# Fitting a minibinder to the strands of TonB

How does a small helical protein grip a surface where oily side chains sit right beside charged ones? Our site, on the energy transducer TonB from Flavobacteriaceae, mixes the two along its strands and a neighboring helical stretch. A binder has to cover the nonpolar patches without leaving nearby charges stranded.

Target sequence: VIDEVPVFPGCENESDEEAKKKCMSSGIANFVNSNFKVKEMREFAEVGMNRVIVQFKIDSTGQVVNAEARARSPELEAEAIRVVNALPKMEPGKQRGKEVGVMYSLPIVFQVGE

Starting binder, 75 residues: NLYFKLFVMMNEIIEKFSENLSFDDELTDEQLKVILDVAEFQLEKPDDLTKEQIKKLKKIKKRAKKVLKERKENQ

In silico complex, binder last:
């Protein structure tokens, strides 16, 4: 458990840590929704619901590092990694006043029609 | 198209599992499958996890599998 979560750009003025968590989650979700190229990934996906799980670290400088993904195809994994690596730099998380790395797992779920 | 951040949901789900056994009925099969996938992926990298975190993830994985199995058997 960290004392302060990373701060996503635009979330700096949220009232408390819970609000900052929600703001960060929404910011990341909106970024992924805007940048994940679902149409281009259709040929590497199955019809119906698709899941890509991305793990990454927001390091002690606020940068995303060590992104890895699991999906049905390497192309989906690479696209998820590309999108996460494109996230803007954040303020780092803190534990007892010291900047620390924070690990995240992000599921990306999308639907492909026929 | 659907996108969501399971990490925040995973933390809430972990908390509810420790407090309320009936929470399992509120989750769809797809949500349970996502939870299982996340737990399995996190457990592949134990060096970044505490022993308590590993124990919680294994418990979540076991419960998600159990609920999915029971639902399939009761169809």
């Amino acid at each position: 458990v960290i004392d302060e979560v990373p701060v996503f750009p635009g979330c700096e003025n949220e009232s408390d840590e819970e609000a900052k968590k929600k703001c960060m989650s929404s910011g990341i979700a909106n970024f992924v929704n805007s940048n994940f190229k679902v149409k281009e990934m259709r040929e590497f996906a199955e019809v119906g619901m698709n899941r890509v799980i991305v793990q990454f670290k927001i390091d002690s400088t606020g940068q995303v590092v060590n992104a890895e993904a699991r999906a049905r195809s390497p192309e989906l994994e690479a696209e998820a990694i590309r999108v996460v690596n494109a996230l803007p730099k954040m303020e780092p998380g803190k534990q007892r006043g010291k900047e620390v790395g924070v690990m995240y797992s992000l599921p990306i779920v999308f639907q492909v029609g026929e | 198209n659907l996108y969501f951040k399971l990490f925040v949901m995973m933390n809430e789900i972990i908390e509810k599992f420790s407090e309320n056994l009936s929470f399992d009925d509120e989750l769809t099969d797809e949500q349970l499958k996502v939870i299982l996938d996340v737990a399995e992926f996190q457990l592949e990298k134990p060096d970044d996890l505490t022993k308590e975190q590993i124990k919680k993830l294994k418990k979540i994985k076991k419960r998600a599998k159990k609920v999915l199995k029971e639902r399939k058997e009761n169809q």

Every structure here is a model, and every binding outcome is a prediction drawn from those models rather than a measurement.

At the start, the binder's third helix lies against the target's strands, and its N-terminal loop reaches the target's Ser25. Each trial alters the working design, the best so far. Replaced residues always belong to the binder, and the partners they touch belong to the target.

## Asn1→Ser/Leu6→Val/Glu30→Ala/Phe41→Gly

Asn1 and Leu6 graze Gln111 and Pro107. On the third helix, Glu30 forms a salt bridge with Arg51, and Phe41 rests on Ile53, Val54, Gln55, Glu68, Ala69 and Arg70. True or false: this variant is predicted to bind less well?

Result: True, by a wide margin. No reliable complex emerges. Glycine removes a broad packing surface and tends to destabilize helices, making it the leading suspect.

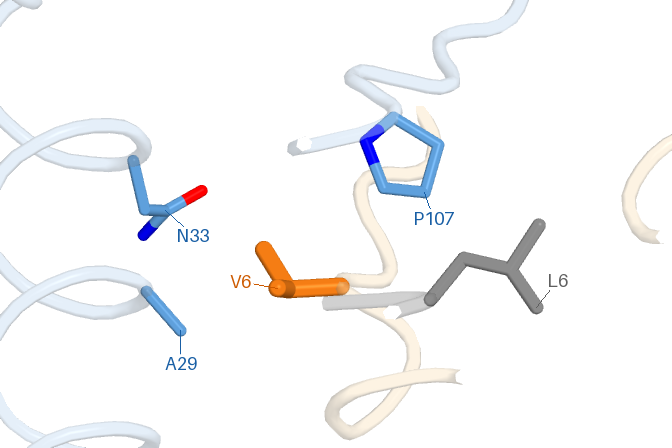
Leu6→Val, overlaid on the earlier pose near target Ala29, Asn33 and Pro107, with the old side chain gray, the new one orange and target residues blue. In every panel, a dashed line is a polar contact in that particular model; some don't hold up in repeat predictions, and the text doesn't count them.

## Leu21→Pro/Gln31→Glu/Gln42→Arg/Asp48→Tyr

Leu21 and Gln31 have no lasting partners, Gln42 hydrogen-bonds to Ser105, and Asp48 brushes Met103. Is predicted binding preserved, improved or reduced?

Result: Improved, and this becomes the working design. Arg42 makes a backbone hydrogen bond with Gln55, and Tyr48 settles against Met103. An aromatic ring plausibly suits methionine better than a carboxylate does, though its contribution isn't isolated.

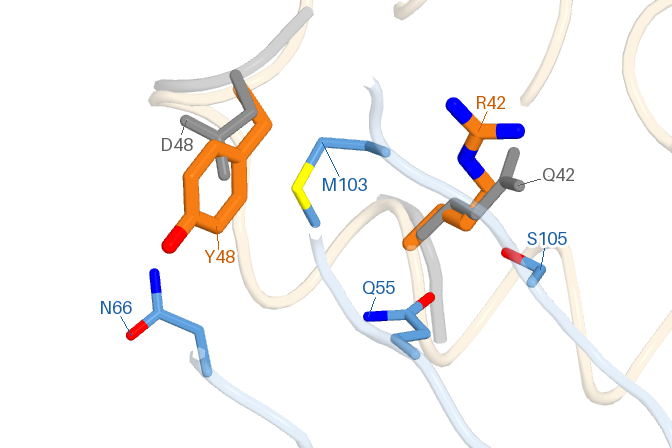
Gln42→Arg/Asp48→Tyr beside target Gln55, Met103 and Ser105.

## Phe7→Thr/Glu30→Ile/Lys33→Leu/Tyr48→Arg

Phe7 leans on Pro107 and Tyr48 on Met103. Glu30 touches Met49 and pairs with Arg51, which Lys33 skims. What is the net effect on modeled binding?

Result: A net gain, carried forward. Ile30 keeps the Met49 contact, Leu33 packs against Arg51, and Arg48 pairs with Glu68, while Thr7 only grazes Ser25 and Pro107. Leucine may help by covering arginine's hydrocarbon stem without bringing a like charge close.

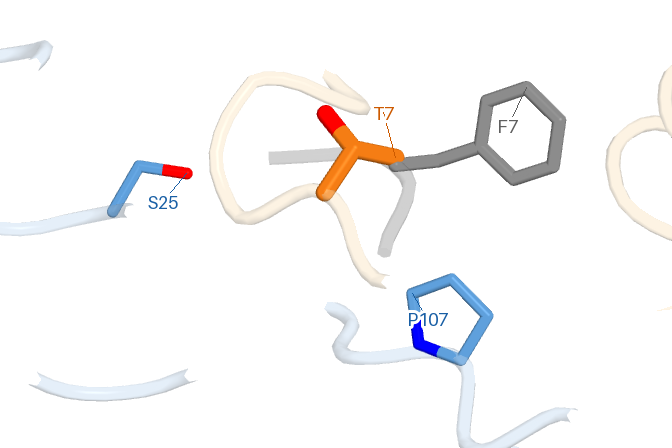
Phe7→Thr near target Ser25 and Pro107.

## Tyr3→Arg/Val8→Pro/Phe41→Tyr/Arg48→Ser

Tyr3 touches Phe110, while Val8 contacts Ile28 and makes a backbone hydrogen bond with Ser25. Phe41 covers the patch around Ile53, and Arg48 pairs with Glu68. Would you call this a gain or a loss?

Result: Seemingly a large loss, with no dependable pose predicted. Proline cannot donate a backbone hydrogen bond, and tyrosine's hydroxyl may not fit where phenylalanine does. Either could contribute.

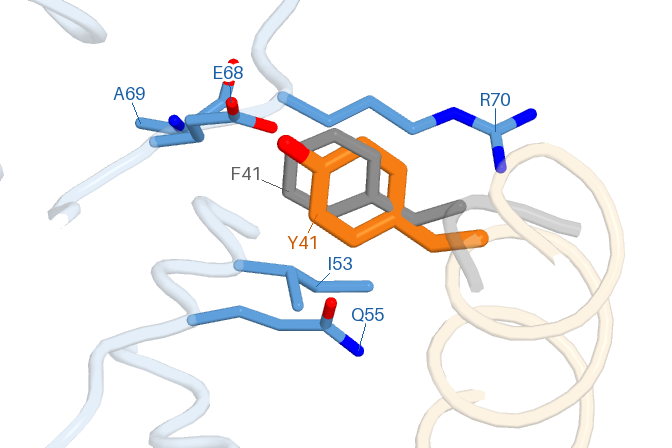
Phe41→Tyr among target Ile53, Gln55, Glu68, Ala69 and Arg70.

## Val8→Ile/Ile30→Val/Leu33→Phe/Phe41→Ile

These nonpolar residues touch, in order, Ser25 and Ile28, Met49, Arg51, and the Ile53 patch. True or false: modeled binding falls below that of the working design?

Result: True. Val30 and Phe33 keep their partners, but Ile8 makes only glancing contacts and Ile41 misses Glu68 and Ala69. The binder's Met10 also leaves Ser105. Shape appears to matter as well as oiliness.

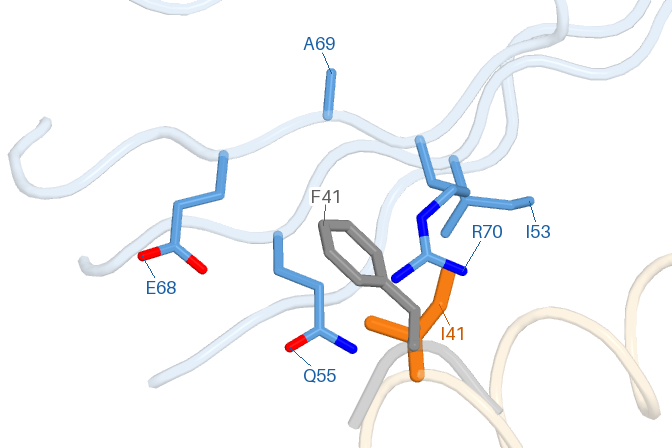
Phe41→Ile facing target Ile53, Gln55, Glu68, Ala69 and Arg70.

## Leu6→Val/Met10→Phe/Val34→Tyr/Phe41→Arg

Leu6 skims Pro107 and Val109. Met10, in the first helix, lies on Ser105 and Pro107, Val34 on Arg51 and Pro107, and Phe41 on its usual patch. Does predicted binding hold, rise or fall?

Result: It falls sharply, leaving no credible pose. The new rings may crowd Pro107, and Arg41 would put a positive charge beside the target's Arg70.

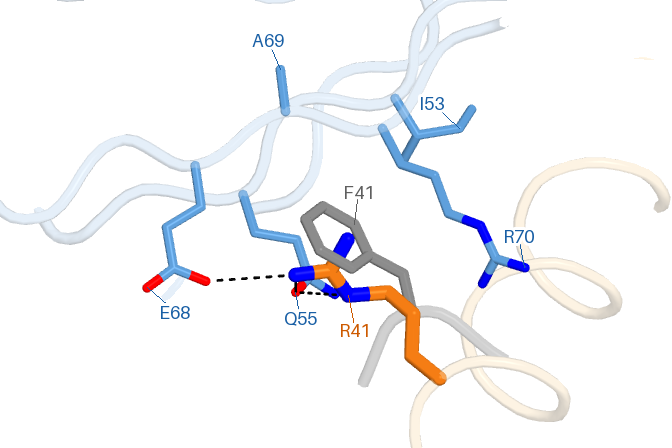
Phe41→Arg with target Ile53, Gln55, Glu68 and Arg70.

## Met9→Tyr/Asn11→His/Asp25→Lys/Asp47→Glu

Met9 rests against Lys21, Asn11 brushes Met103, and neither aspartate has a regular partner. What is the net effect on predicted binding?

Result: A net gain, giving a new working design. Tyr9 reaches both Lys21 and Tyr104, while the other new residues make no stable contact. The binder's Leu2 and Tyr3 also engage target Val32 and Val109, respectively. A ring that spans lysine's stem and another aromatic is a plausible contributor.

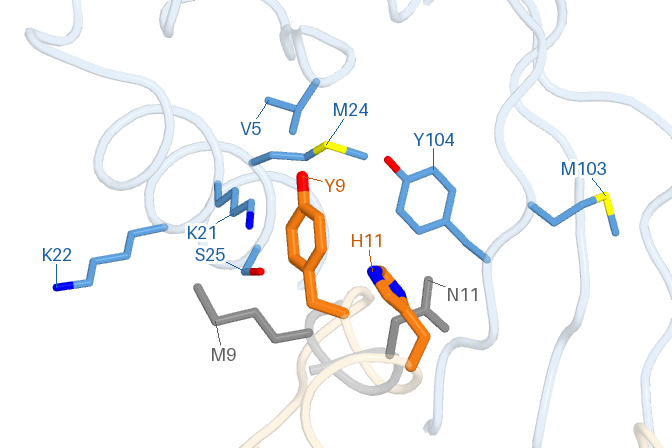
Met9→Tyr/Asn11→His near target Lys21, Met103 and Tyr104.

## Lys56→Met/Lys59→Ser

Both lysines sit in the fourth helix, without lasting target contact. Is this a gain or a loss?

Result: Seemingly a loss in the prediction. Neither new residue engages the target, yet the binder's Glu40 loses its salt bridge to target Arg70. The contacts don't explain the connection.

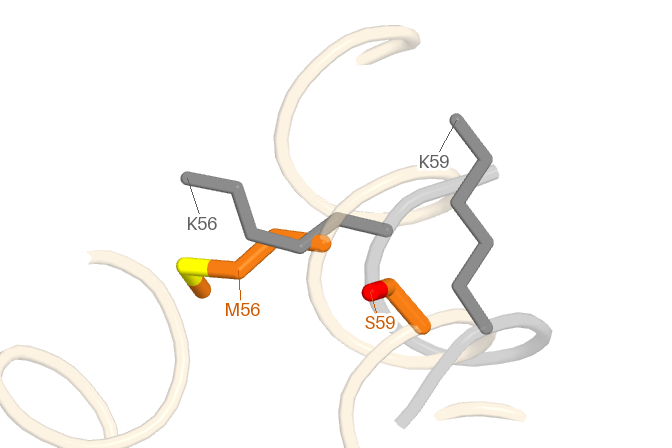
Lys56→Met/Lys59→Ser, with no target residue close enough to draw.

## Tyr3→Phe/Phe4→Ile/Met10→Tyr/Asp37→Gln

Tyr3 touches Met49 and Val109, sharing a backbone hydrogen bond with the latter. Phe4 covers Val32 and Asn33, Met10 covers Ser105 and Pro107, and Asp37 pairs with Arg51 beside Ile53. True or false: binding is expected to weaken?

Result: True. Phe3 keeps only its Val109 packing, Ile4 disengages, and Tyr10 retains only Pro107. Gln37 hydrogen-bonds to Arg51 but cannot pair charges with it. Salt bridges to target Lys21 and Arg70 also vanish, so the cost is probably shared.

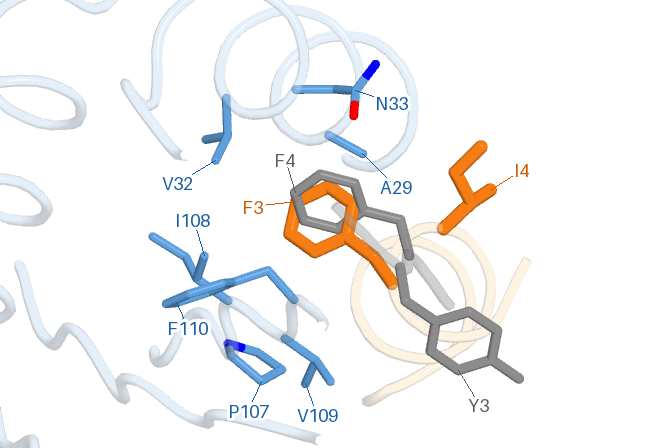
Phe4→Ile/Tyr3→Phe near target Val32, Asn33, Val109 and Phe110.

## Phe4→Glu/Glu12→Tyr/Asp37→Glu/Phe41→Met

Phe4 lies on Val32 and Asn33, and Phe41 on the Ile53 patch. Glu12 pairs with Lys21, and Asp37 with Arg51. Is modeled binding preserved, improved or reduced?

Result: Greatly reduced, and the pose shifts. Glu37 and Met41 keep their predecessors' partners, but Tyr12 gives up the salt bridge and Glu4 moves to Val38 and Lys39. The displaced N-terminal loop may account for some of the loss.

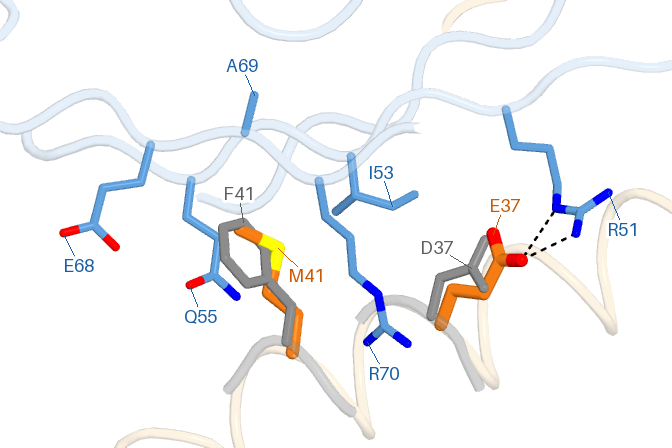
Phe41→Met/Asp37→Glu against target Arg51, Ile53, Gln55 and Arg70.

## Leu33→Glu/Val34→Leu/Glu40→Asp/Glu44→Arg

Along the third helix, Leu33 touches Arg51, Val34 touches Pro107, and both glutamates pair with Arg70. What is the net effect in the model?

Result: A heavy net loss, with no trustworthy pose. Shortening one acid and reversing the other's charge probably undermines the Arg70 pairing, and Leu34 may be too bulky.

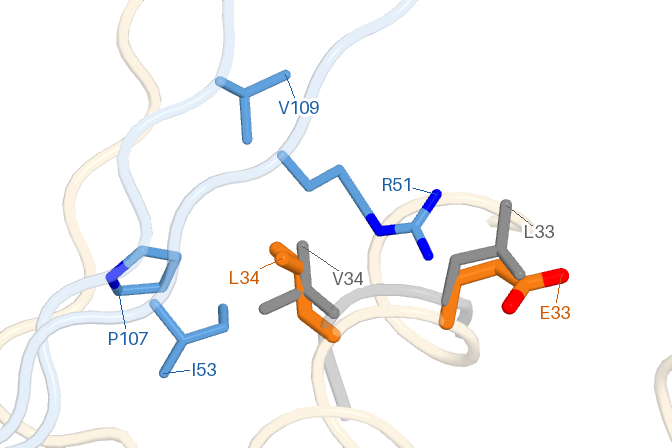
Val34→Leu/Leu33→Glu near target Arg51, Ile53 and Pro107.

## Val8→Asn/Phe41→Met/Arg42→Trp/Glu44→Asp

Val8 now nestles among Ile28, Tyr104 and Leu106. Phe41 covers its patch, Arg42 grazes Gln55, and Glu44 pairs with Arg70. Would you expect a gain or a loss?

Result: Seemingly a large loss in predicted binding. Trp42 adds contacts with Gln55, Met103 and Ser105, but Met41 misses Glu68 and Asp44 lets go of Arg70. Asn8 trades its hydrophobic niche for Ser25, as might be expected of a polar amide.

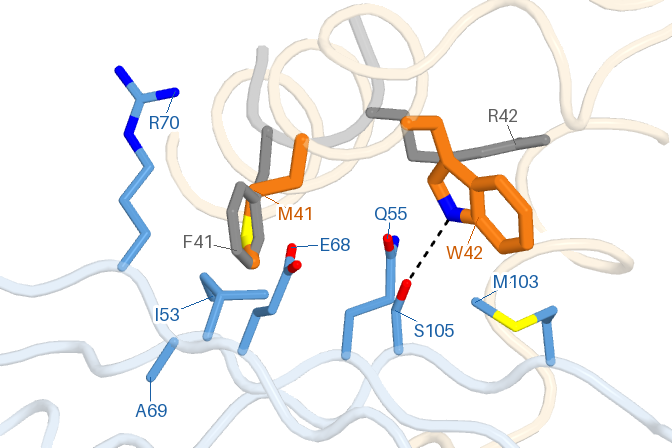
Phe41→Met/Arg42→Trp near target Ile53, Gln55, Met103 and Ser105.

## Phe4→Met/Leu6→Ser/Tyr9→Glu/Met10→Ser

Phe4 touches Val32 and Asn33, Leu6 touches Pro107, Tyr9 spans Lys21 and Tyr104, and Met10 covers Ser105 and Pro107. True or false: the variant is predicted to bind less well?

Result: True, far less well, in a shifted pose. Met4 packs widely, Ser6 hydrogen-bonds to Ala29 and Asn33, and Glu9 joins the Ser105 backbone, but Ser10 has no partner. These new contacts apparently cannot make up for the Tyr9 and Met10 packing.

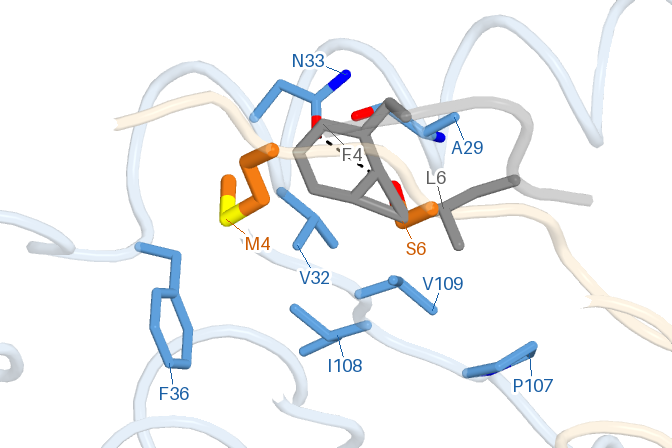
Phe4→Met/Leu6→Ser near target Ala29, Asn33 and Ile108, with the old binder overlaid on the new pose.

## Phe4→Leu/Leu6→Met/Tyr9→Trp/Met10→Tyr

The same residues are in play, stretching from Val32 and Asn33 across Pro107 to Lys21 and Tyr104. Does computed binding hold, rise or fall?

Result: It falls. Leu4 and Met6 make only light contact, Trp9 moves to Ser25, and Tyr10 disengages. The larger rings may fit poorly at positions 9 and 10.

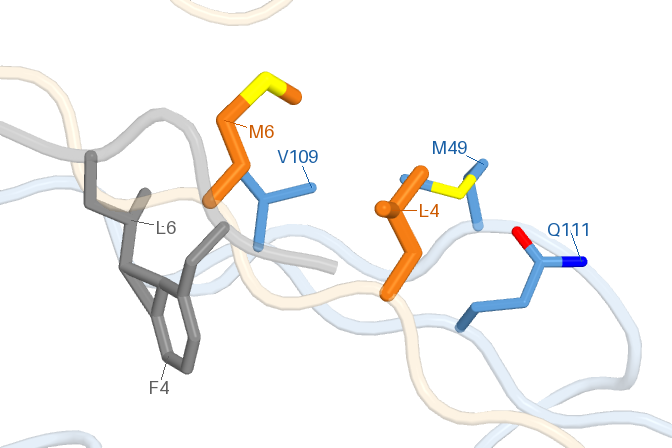
Phe4→Leu/Leu6→Met near target Met49, Val109 and Gln111, with the old binder overlaid on the new pose.

## Tyr3→Pro/Glu52→Lys/Lys59→Ser/Ile60→Val

Tyr3 touches Met49 and bonds to the Val109 backbone. The others, in the fourth helix, have no persistent partners. What is the net effect on predicted binding?

Result: A net gain, and the working design takes all of these replacements. None makes steady contact, and the binder's Asn1 loses its backbone bond to target Gln111, so the contacts offer no explanation. Lys59→Ser has now appeared in both a loss and a gain.

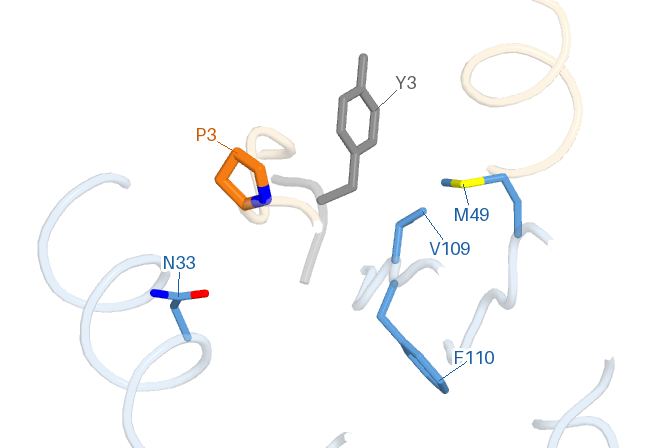
Tyr3→Pro near target Met49, Val109 and Phe110.

## Tyr9→Phe/Glu12→Gln/Glu44→Asp/Lys45→Leu

Tyr9 touches Lys21, Met24 and Tyr104. Glu12, Glu44 and Lys45 pair with Lys21, Arg70 and Glu68, respectively. Gain or loss, in your view?

Result: Seemingly neither; the prediction is a wash, so the working design stays. Phe9 adds Val5 and Ser25, and this time Asp44 holds Arg70. Gln12 and Leu45 give up their salt bridges, perhaps offsetting the extra packing.

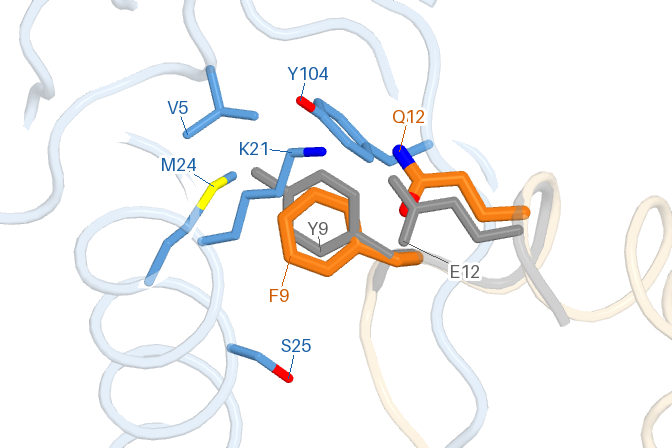
Tyr9→Phe/Glu12→Gln among target Val5, Lys21, Met24 and Tyr104.

## Phe4→Gly/Arg48→Gln

Phe4 now rests on Ile108, and Arg48 pairs with Glu68. True or false: modeled binding drops below that of the working design?

Result: False; it improves, and both replacements are kept. Neither new residue holds the target, but the binder's Leu2 gains Pro107 while its Thr7 loses a hydrogen bond to Ser25. Glycine may let the loop resettle, though the contacts leave the gain largely unexplained.

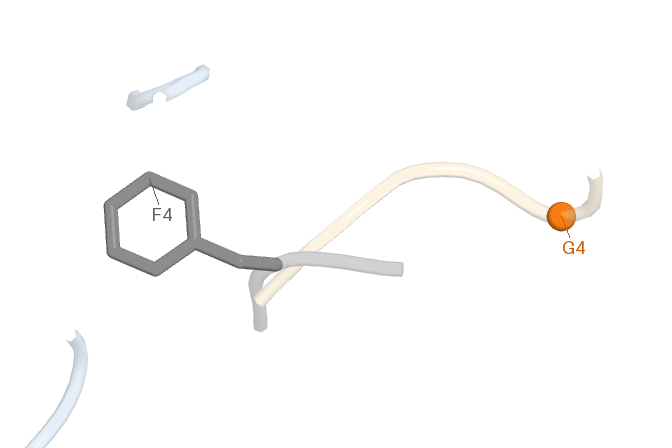
Phe4→Gly with the old binder overlaid on the new pose and no target residue close enough to draw.

## What this target wants

That last variant is the best overall, predicted to bind far better than the start, with a confidently modeled interface.

Final binder: NLPGKLTVYMHEIIEKFSENPSFDKELTDIELLVILDVAEFRLEKPEQLTKKQIKKLKSVKKRAKKVLKERKENQ

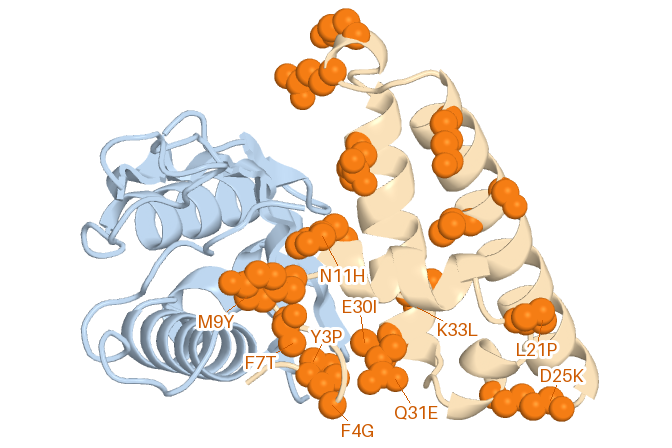
The final complex, with the target pale blue, the binder pale orange and side chains that differ from the start as orange spheres.

The predictions favor a third helix centered on the binder's Phe41, lying over target Ile53, Gln55 and Glu68 through Arg70. Every variant that replaces it fares worse, though always alongside other replacements. Aliphatic Ile30, Leu33, Val34 and Val38 cover the target's Met49, Arg51, Pro107 and Ile53. Complementary charges border this packing, with binder Asp37, Glu44 and Lys45 facing target Arg51, Arg70 and Glu68.

Near the binder's N-terminus, the models favor Val8 against target Ile28, Phe56, Tyr104 and Leu106. They also favor tyrosine, or perhaps phenylalanine, at position 9 against Lys21 and Tyr104, and flexible Met10 over Ser105 and Pro107. Binder Glu12 pairs with target Lys21, while positions 3, 4 and 48 need no large side chain.

The same predictions argue against polar residues at binder positions 8 to 10, extra bulk at 10 or 34, and positive charge facing the target's Arg70. Since every trial combines replacements, these are patterns to test one position at a time.